The target is a carbohydrate kinase PfkB domain-containing protein from Triticinae.

Target sequence: MVPCDISMSNLSAALQDVNLLYLDGYSHEMALSVGKQADLMKIPILVDAEPERTKTELEHLLDLSSYIVCSGKFPEKWTSISCIPSALLEILVQYPRARFVIATLGENGCMMLE

Starting binder sequence: MPRRADVEVDGIPVTVTVEEDDVELSDEEFDEIVRRIVARVALLARLVPGIERFEVDVLVDEDGDSFLLLRVDFESPEDRERFAN

Computed backbone of the complex, before any changes:
Amino acid sequence: MVPCDISMSNLSAALQDVNLLYLDGYSHEMALSVGKQADLMKIPILVDAEPERTKTELEHLLDLSSYIVCSGKFPEKWTSISCIPSALLEILVQYPRARFVIATLGENGCMMLE
Amino acid sequence: MPRRADVEVDGIPVTVTVEEDDVELSDEEFDEIVRRIVARVALLARLVPGIERFEVDVLVDEDGDSFLLLRVDFESPEDRERFAN
């Protein structure tokens, strides 16, 4: 399918029976369109927040998110708080729709806050 | 033509289907996509209780960005409701 053929009706059909949308890379327009449709359909959204993305690109997706996953470097970059547990708490304060946030710590596992 | 992989993550079956309508992926590129999905699903399986099965559709746009559409089966309706709110 050519991407320029995607419409709201095609998107709704593509999301039928989907119960989790995972976004880990995006063009700004497409990701927002898919995310907004998923939100209308009550489909939870997980955003994999990469530190290379700008606040403008990510902020609207994070507002829609039920779950946030990020690298260990993202929390300080986003919040200016160097203590990872404190930074994750601030992210949950900023995005009250999120049910939890997870920072991946590589070989040290992950840290989750609800 | 979509390609499909069936794998198991921590005892949970995972079906991955990659939609390649606008993109022709090498076998190495397909395998890398599957490995990335396995890592993401493993994280979810540890954190979300009651997951019985994952079905993952991967859509790749013309810019190379991917979208993962997950169908997550749960062991019970109660676990599904906790996940969905």

All structures and binding effects here are predicted by computer, not measured.

Adding D21I and L43W to the starting binder should make binding weaker. Binder L43, in the first helix, rests against target V69, I102 and C110, while loop residue D21 has no lasting contact. The variant cannot be placed on the target reliably. Tryptophan may be too bulky for that hydrophobic patch, but either swap could be responsible.

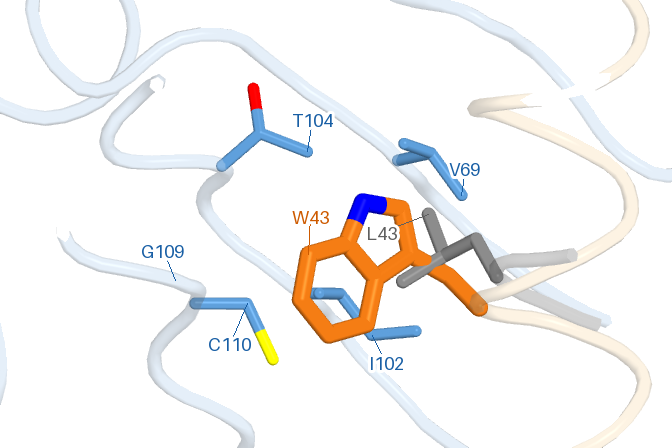
L43W near target V69, I102 and C110, with the old side chain gray, the new one orange and target residues blue. Each close-up shows one of several predicted models, with close polar atoms joined by dashes; a bond that most other predictions lack is treated as absent in the text.

Together, D57R and D65G likely favor complex formation. In the binder's third strand, R57 gains a hydrogen bond to the backbone of target A14. In the following loop, glycine gives up the aspartate's hydrogen bonds to the backbone of target Y26 and S27, while binder D61 picks one up with S27. The new bonds or a more flexible loop could explain the gain. This variant becomes the template, the best design so far and the base for further swaps.

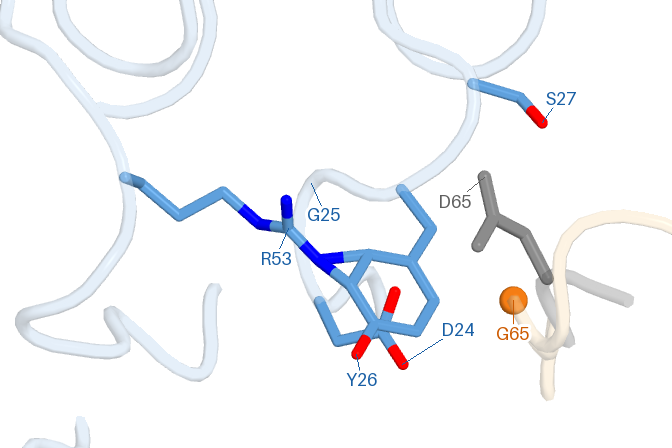
D65G beside target D24, G25, Y26 and S27.

In terms of binding the target, G65I with S66N presumably leaves the binder on par with the template. Binder G65 only grazes target Y26, and isoleucine finds no stable partner. N66 brushes target D24 as the serine does, along with Y22. Neither loop side chain gains a real grip, and the template stays.

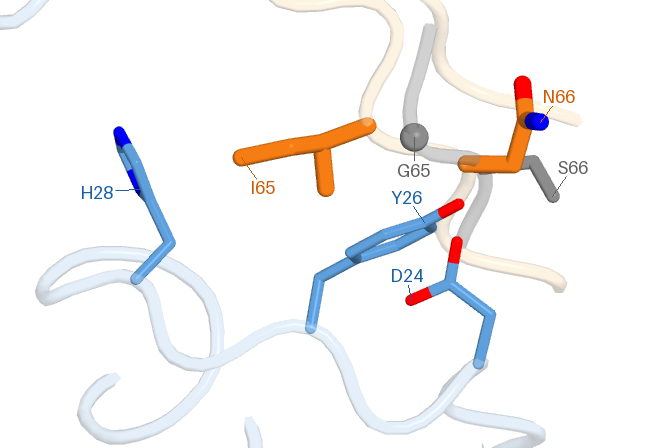
S66N and G65I near target D24, Y26 and H28.

The short version for F67W with N85K: likely worse binding. Binder F67, in the fourth strand, nestles against target L23, M30 and A31. Tryptophan keeps M30 and reaches V34 but loses L23 and A31, suggesting that the larger ring fits this hydrophobic site poorly. At the binder's C-terminus, K85 makes a backbone hydrogen bond to target R99. Both swaps are dropped.

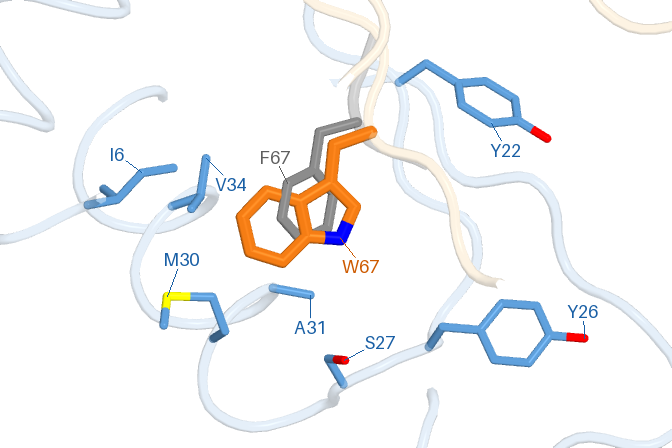
F67W among target M30, A31 and V34.

The L43R and S66G variant's affinity for the target is estimated to be lower than the template's. Binder R43 forms a salt bridge with target D48 and lies against V69, but loses the leucine's contact with I102. G66 trades a faint touch on target D24 for one on Y26. A charge beside a hydrophobic patch may cost more than the salt bridge returns, though the glycine could also contribute.

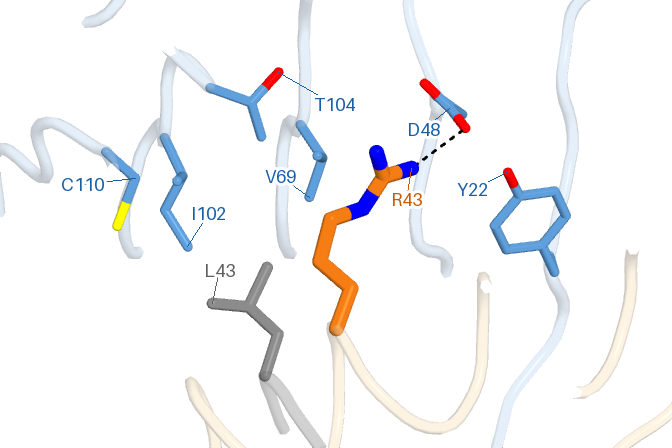
L43R with target D48, V69 and I102.

Adding L68W to the binder should make binding tighter. This fourth-strand position pairs with target Y22 through a backbone hydrogen bond and also leans on that residue. Tryptophan preserves both interactions, and its broad ring probably covers the tyrosine better. In the first helix, binder R36 gains a hydrogen bond to Y22 and R40 gains contact with target V69. As the only swap in this step, L68W earns the credit and joins the template.

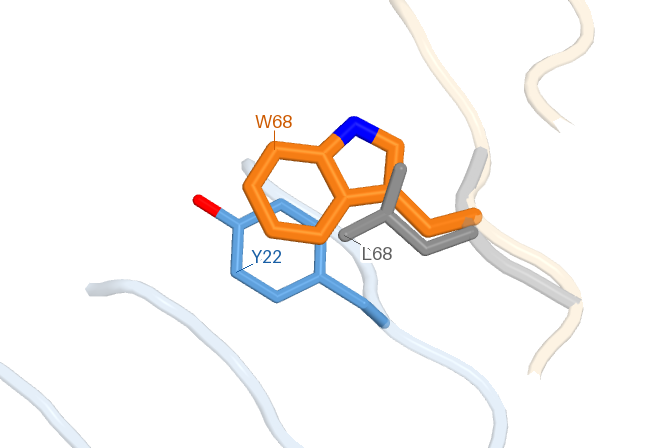
L68W next to target Y22.

R80Q and A84E likely leave complex formation unaffected. Both are in the binder's second helix. Q80 comes just within reach of target N19, and E84 hydrogen-bonds to N19, whereas the alanine only skims target R99. A polar bond that competes with water often yields little, which may be the case here. Neither swap is kept.

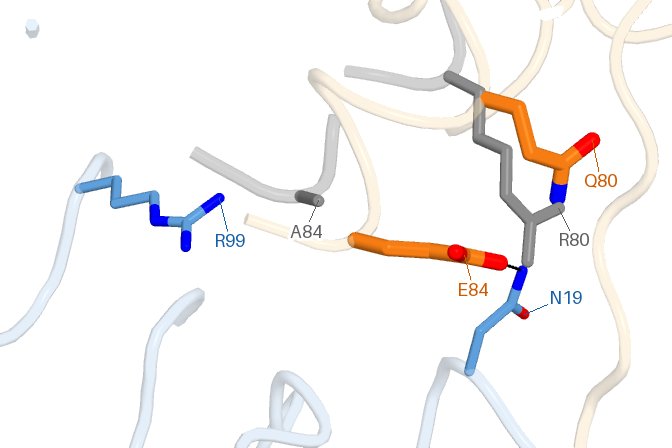
A84E and R80Q near target N19 and R99.

For binding the target, R40E with L70D presumably makes the binder inferior to the template. Binder R40 forms a salt bridge with target D48, and glutamate replaces this attraction with neighboring negative charges. In the fourth strand, D70 retains the backbone bonds to target N19 and L20 but sets a carboxylate against the hydrophobic L20 side chain. Either mismatch could account for the loss.

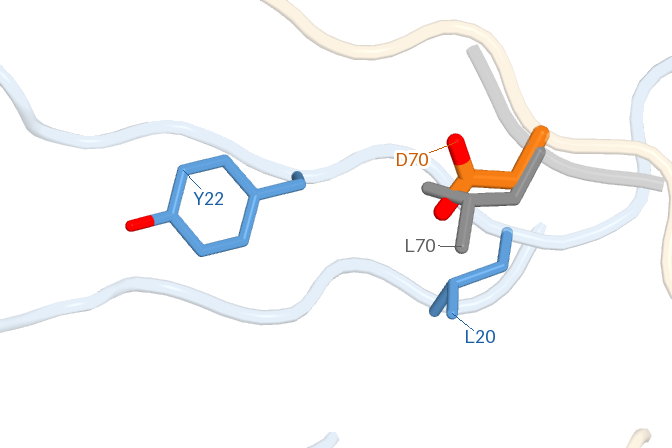
L70D beside target L20 and Y22.

The short version for L47V, D63N and V72I: likely better binding. In the binder's first helix, V47 adds target F100 to the leucine's contacts with I102 and M112. In the loop, N63 makes a backbone hydrogen bond to target Y26. At the far end of the fourth strand, I72 keeps its backbone bond to target N19 and now nestles against N19 as well as L20. These refinements seem to outweigh the loss of binder R57's bond to target A14, and all three enter the template.

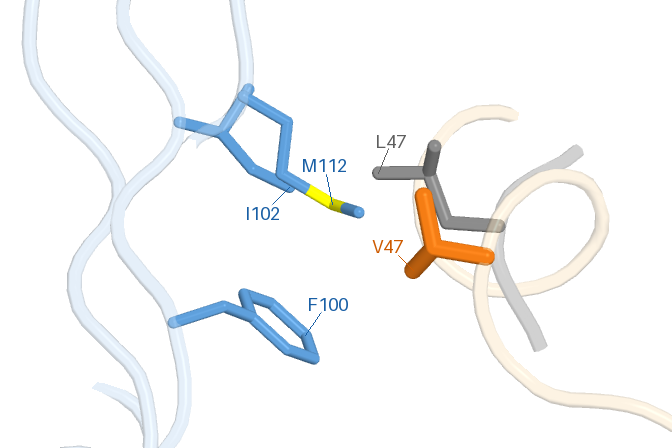
L47V against target F100, I102 and M112.

With R36I and L69Q, affinity is estimated to be far lower than the template's. Binder R36 hydrogen-bonds to target Y22 and forms salt bridges with the acidic cluster of D24, D48 and E50, all of which isoleucine forfeits. In the fourth strand, binder Q69 still meets target V18 but loses A14, and brings a polar amide to a hydrophobic surface. Both changes plausibly hurt, in unknown proportions.

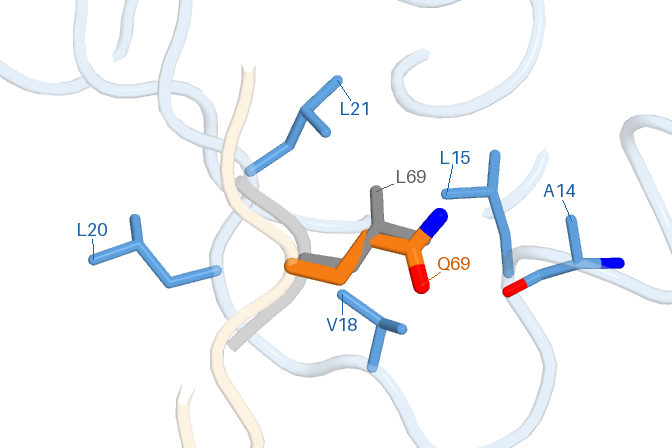
L69Q near target A14, L15 and V18.

Adding L70I, R71K and R82A should make binding no different. Binder I70 reproduces the leucine's backbone bonds to target N19 and L20 and its side-chain contact with L20. K71 has only a glancing hold on target D17, where the arginine sits more closely, and A82 in the second helix gives up a marginal touch on target R99. Conservative strand swaps and the loss of a fringe contact appear to be tolerated. The template is unchanged.

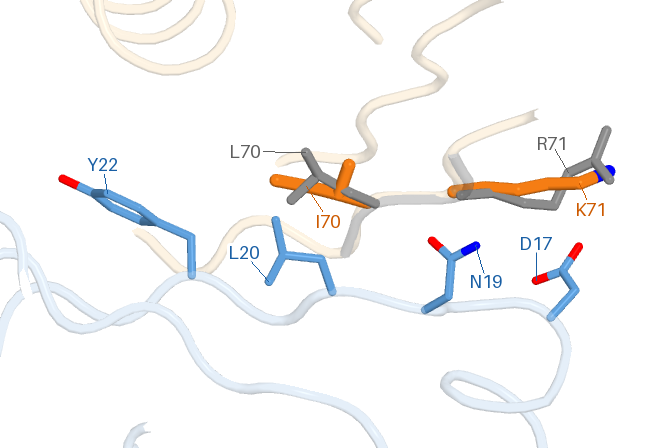
L70I and R71K along target D17, N19 and L20.

L44N together with I72N likely disfavors complex formation, and by a wide margin. Binder L44, in the first helix, lightly touches target L20, and I72 rests on both N19 and L20. With asparagine at both positions, no trustworthy bound arrangement emerges. Removing hydrophobic cover from L20 is one possible cause, and disturbing the binder's own core is another.

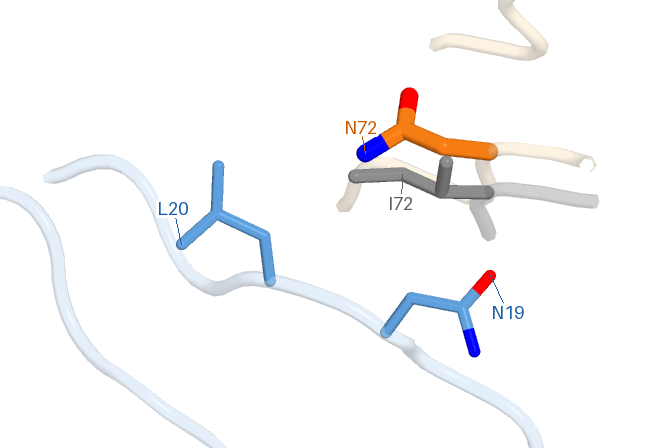
I72N next to target N19 and L20.

As a partner for the target, the binder with D61P and L69F is presumably superior to the template. Binder L69 reaches target A14 and V18, whereas phenylalanine spans I6, L15, V18, L21 and V34, apparently filling a hydrophobic pocket that leucine only borders. In the loop, P61 exchanges a hydrogen bond to target S27 for close contact with S27 and M30. Binder E19 and R57 also settle against target I6. The ring is the more obvious explanation, though it is not tested alone, and both swaps are carried forward.

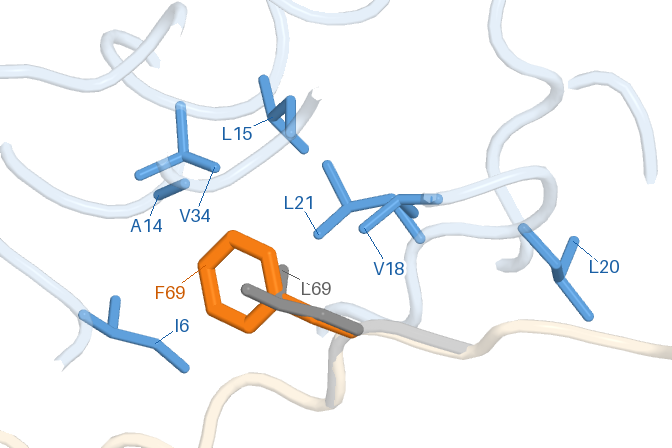
L69F among target I6, L15, V18, L21 and V34.

The short version for G65W: likely worse binding. Where binder G65 just brushes target D24 and Y26, tryptophan lies against D24, Y26, S27 and A31 and hydrogen-bonds to S27. Elsewhere, however, binder E19 and R57 lose their contact with target I6. The added local contacts do not explain the result, but the large ring may shift the binder into a less favorable position. The glycine stays.

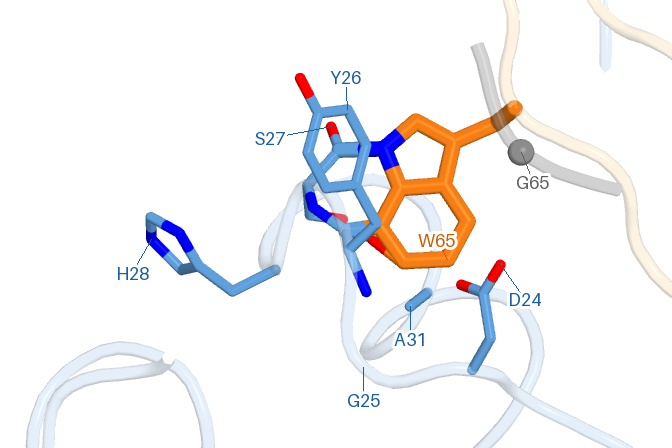
G65W near target D24, Y26, S27 and A31, with the old binder laid onto the new pose.

The affinity of the R40Q and F69V variant is estimated to fall below the template's. Binder Q40 keeps a hydrogen bond to target D48 but lacks the charge for a salt bridge. Valine at binder position 69 reaches only target V18, leaving the rest of the phenylalanine's pocket vacant, and binder E19 and R57 again part from target I6. Weaker charge pairing and poorer filling are both reasonable explanations.

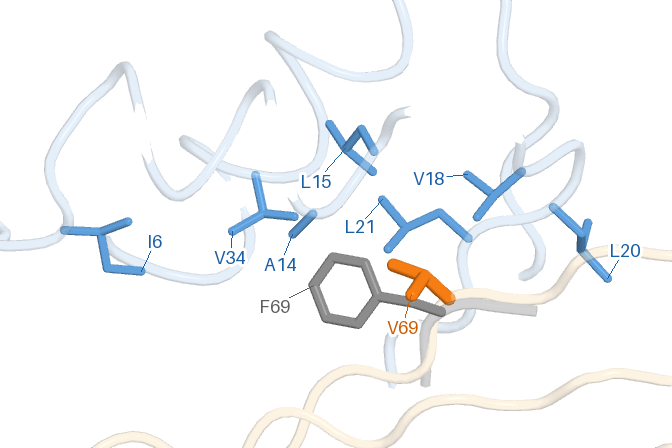
F69V with target I6, L15, V18, L21 and V34.

Adding F67I and R71K to the binder should make binding tighter. Binder I67 holds on to target L23, M30 and V34 and releases A31. K71 loosens the contact with target D17, while binder L44 moves onto target L20. R71K also appears in an earlier neutral step, which points to F67I without proving it. The contacts show no clear gain at position 67, but a compact, strand-favoring side chain may fit better there, consistent with the earlier tryptophan result. Both swaps join the template.

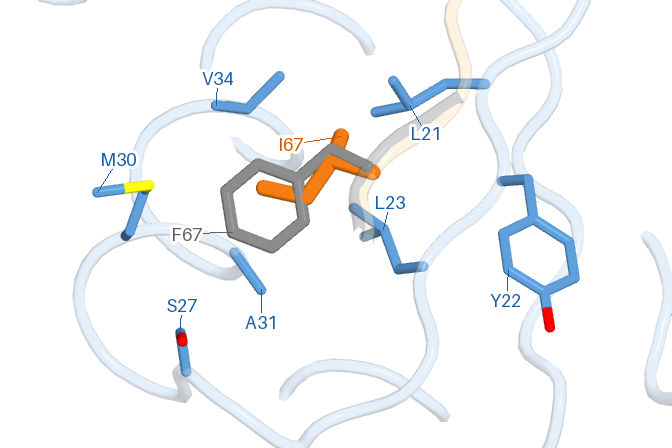
F67I against target L23, M30 and V34.

V47D and L70M likely leave complex formation unaffected. Binder D47 touches target F100 and M112 just as the valine does, and M70 maintains the backbone pairing with target N19 and L20 and the side-chain contact with L20. Tolerance of a charge at 47 is surprising and may mean that the position is partly exposed to water. Binder E19 and D21 also no longer sit close to the like-charged target D5, which could offset a cost. Neither swap is kept.

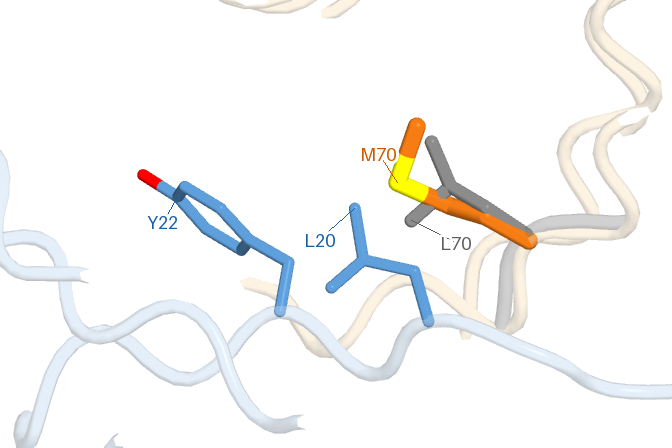
L70M beside target L20 and Y22.

The best design overall carries L47V, D57R, D61P, D63N, D65G, F67I, L68W, L69F, R71K and V72I. It is predicted to bind far better than the starting binder, with a confidently modelled interface.

Final binder sequence: MPRRADVEVDGIPVTVTVEEDDVELSDEEFDEIVRRIVARVALLARVVPGIERFEVRVLVPENGGSIWFLKIDFESPEDRERFAN

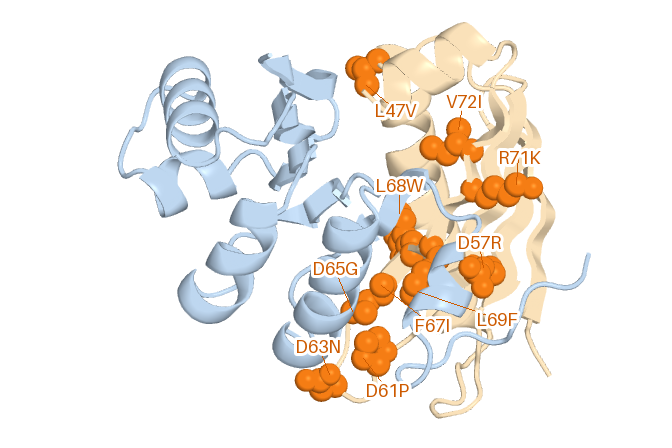
The final complex, with the target pale blue, the binder pale orange and side chains that differ from the start as orange spheres.

The predictions favor a binder whose fourth strand pairs with target N19, L20 and Y22 through the backbone at positions 68, 70 and 72, with hydrophobic side chains sized to each site. They point to isoleucine at 67 against target L23, M30 and V34, tryptophan at 68 over Y22, and phenylalanine at 69 in the pocket lined by I6, L15, V18, L21 and V34. Target L20 is best covered by leucine, isoleucine or methionine at binder position 70, supported by I72, L44 and F83.

In the binder's first helix, the predictions favor arginines at 36 and 40 facing the acidic patch around target D48, and leucine at 43, while 47 is more forgiving. Near target S27, the preferred binder loop has P61, N63 and G65. The swaps to avoid are tryptophan at 43, 65 or 67, arginine at 43, a small or polar residue at 69, polar groups against target L20, and removal of either helix arginine. Apart from the tryptophans at 65 and 68, these preferences come from combined swaps, so each one remains an inference.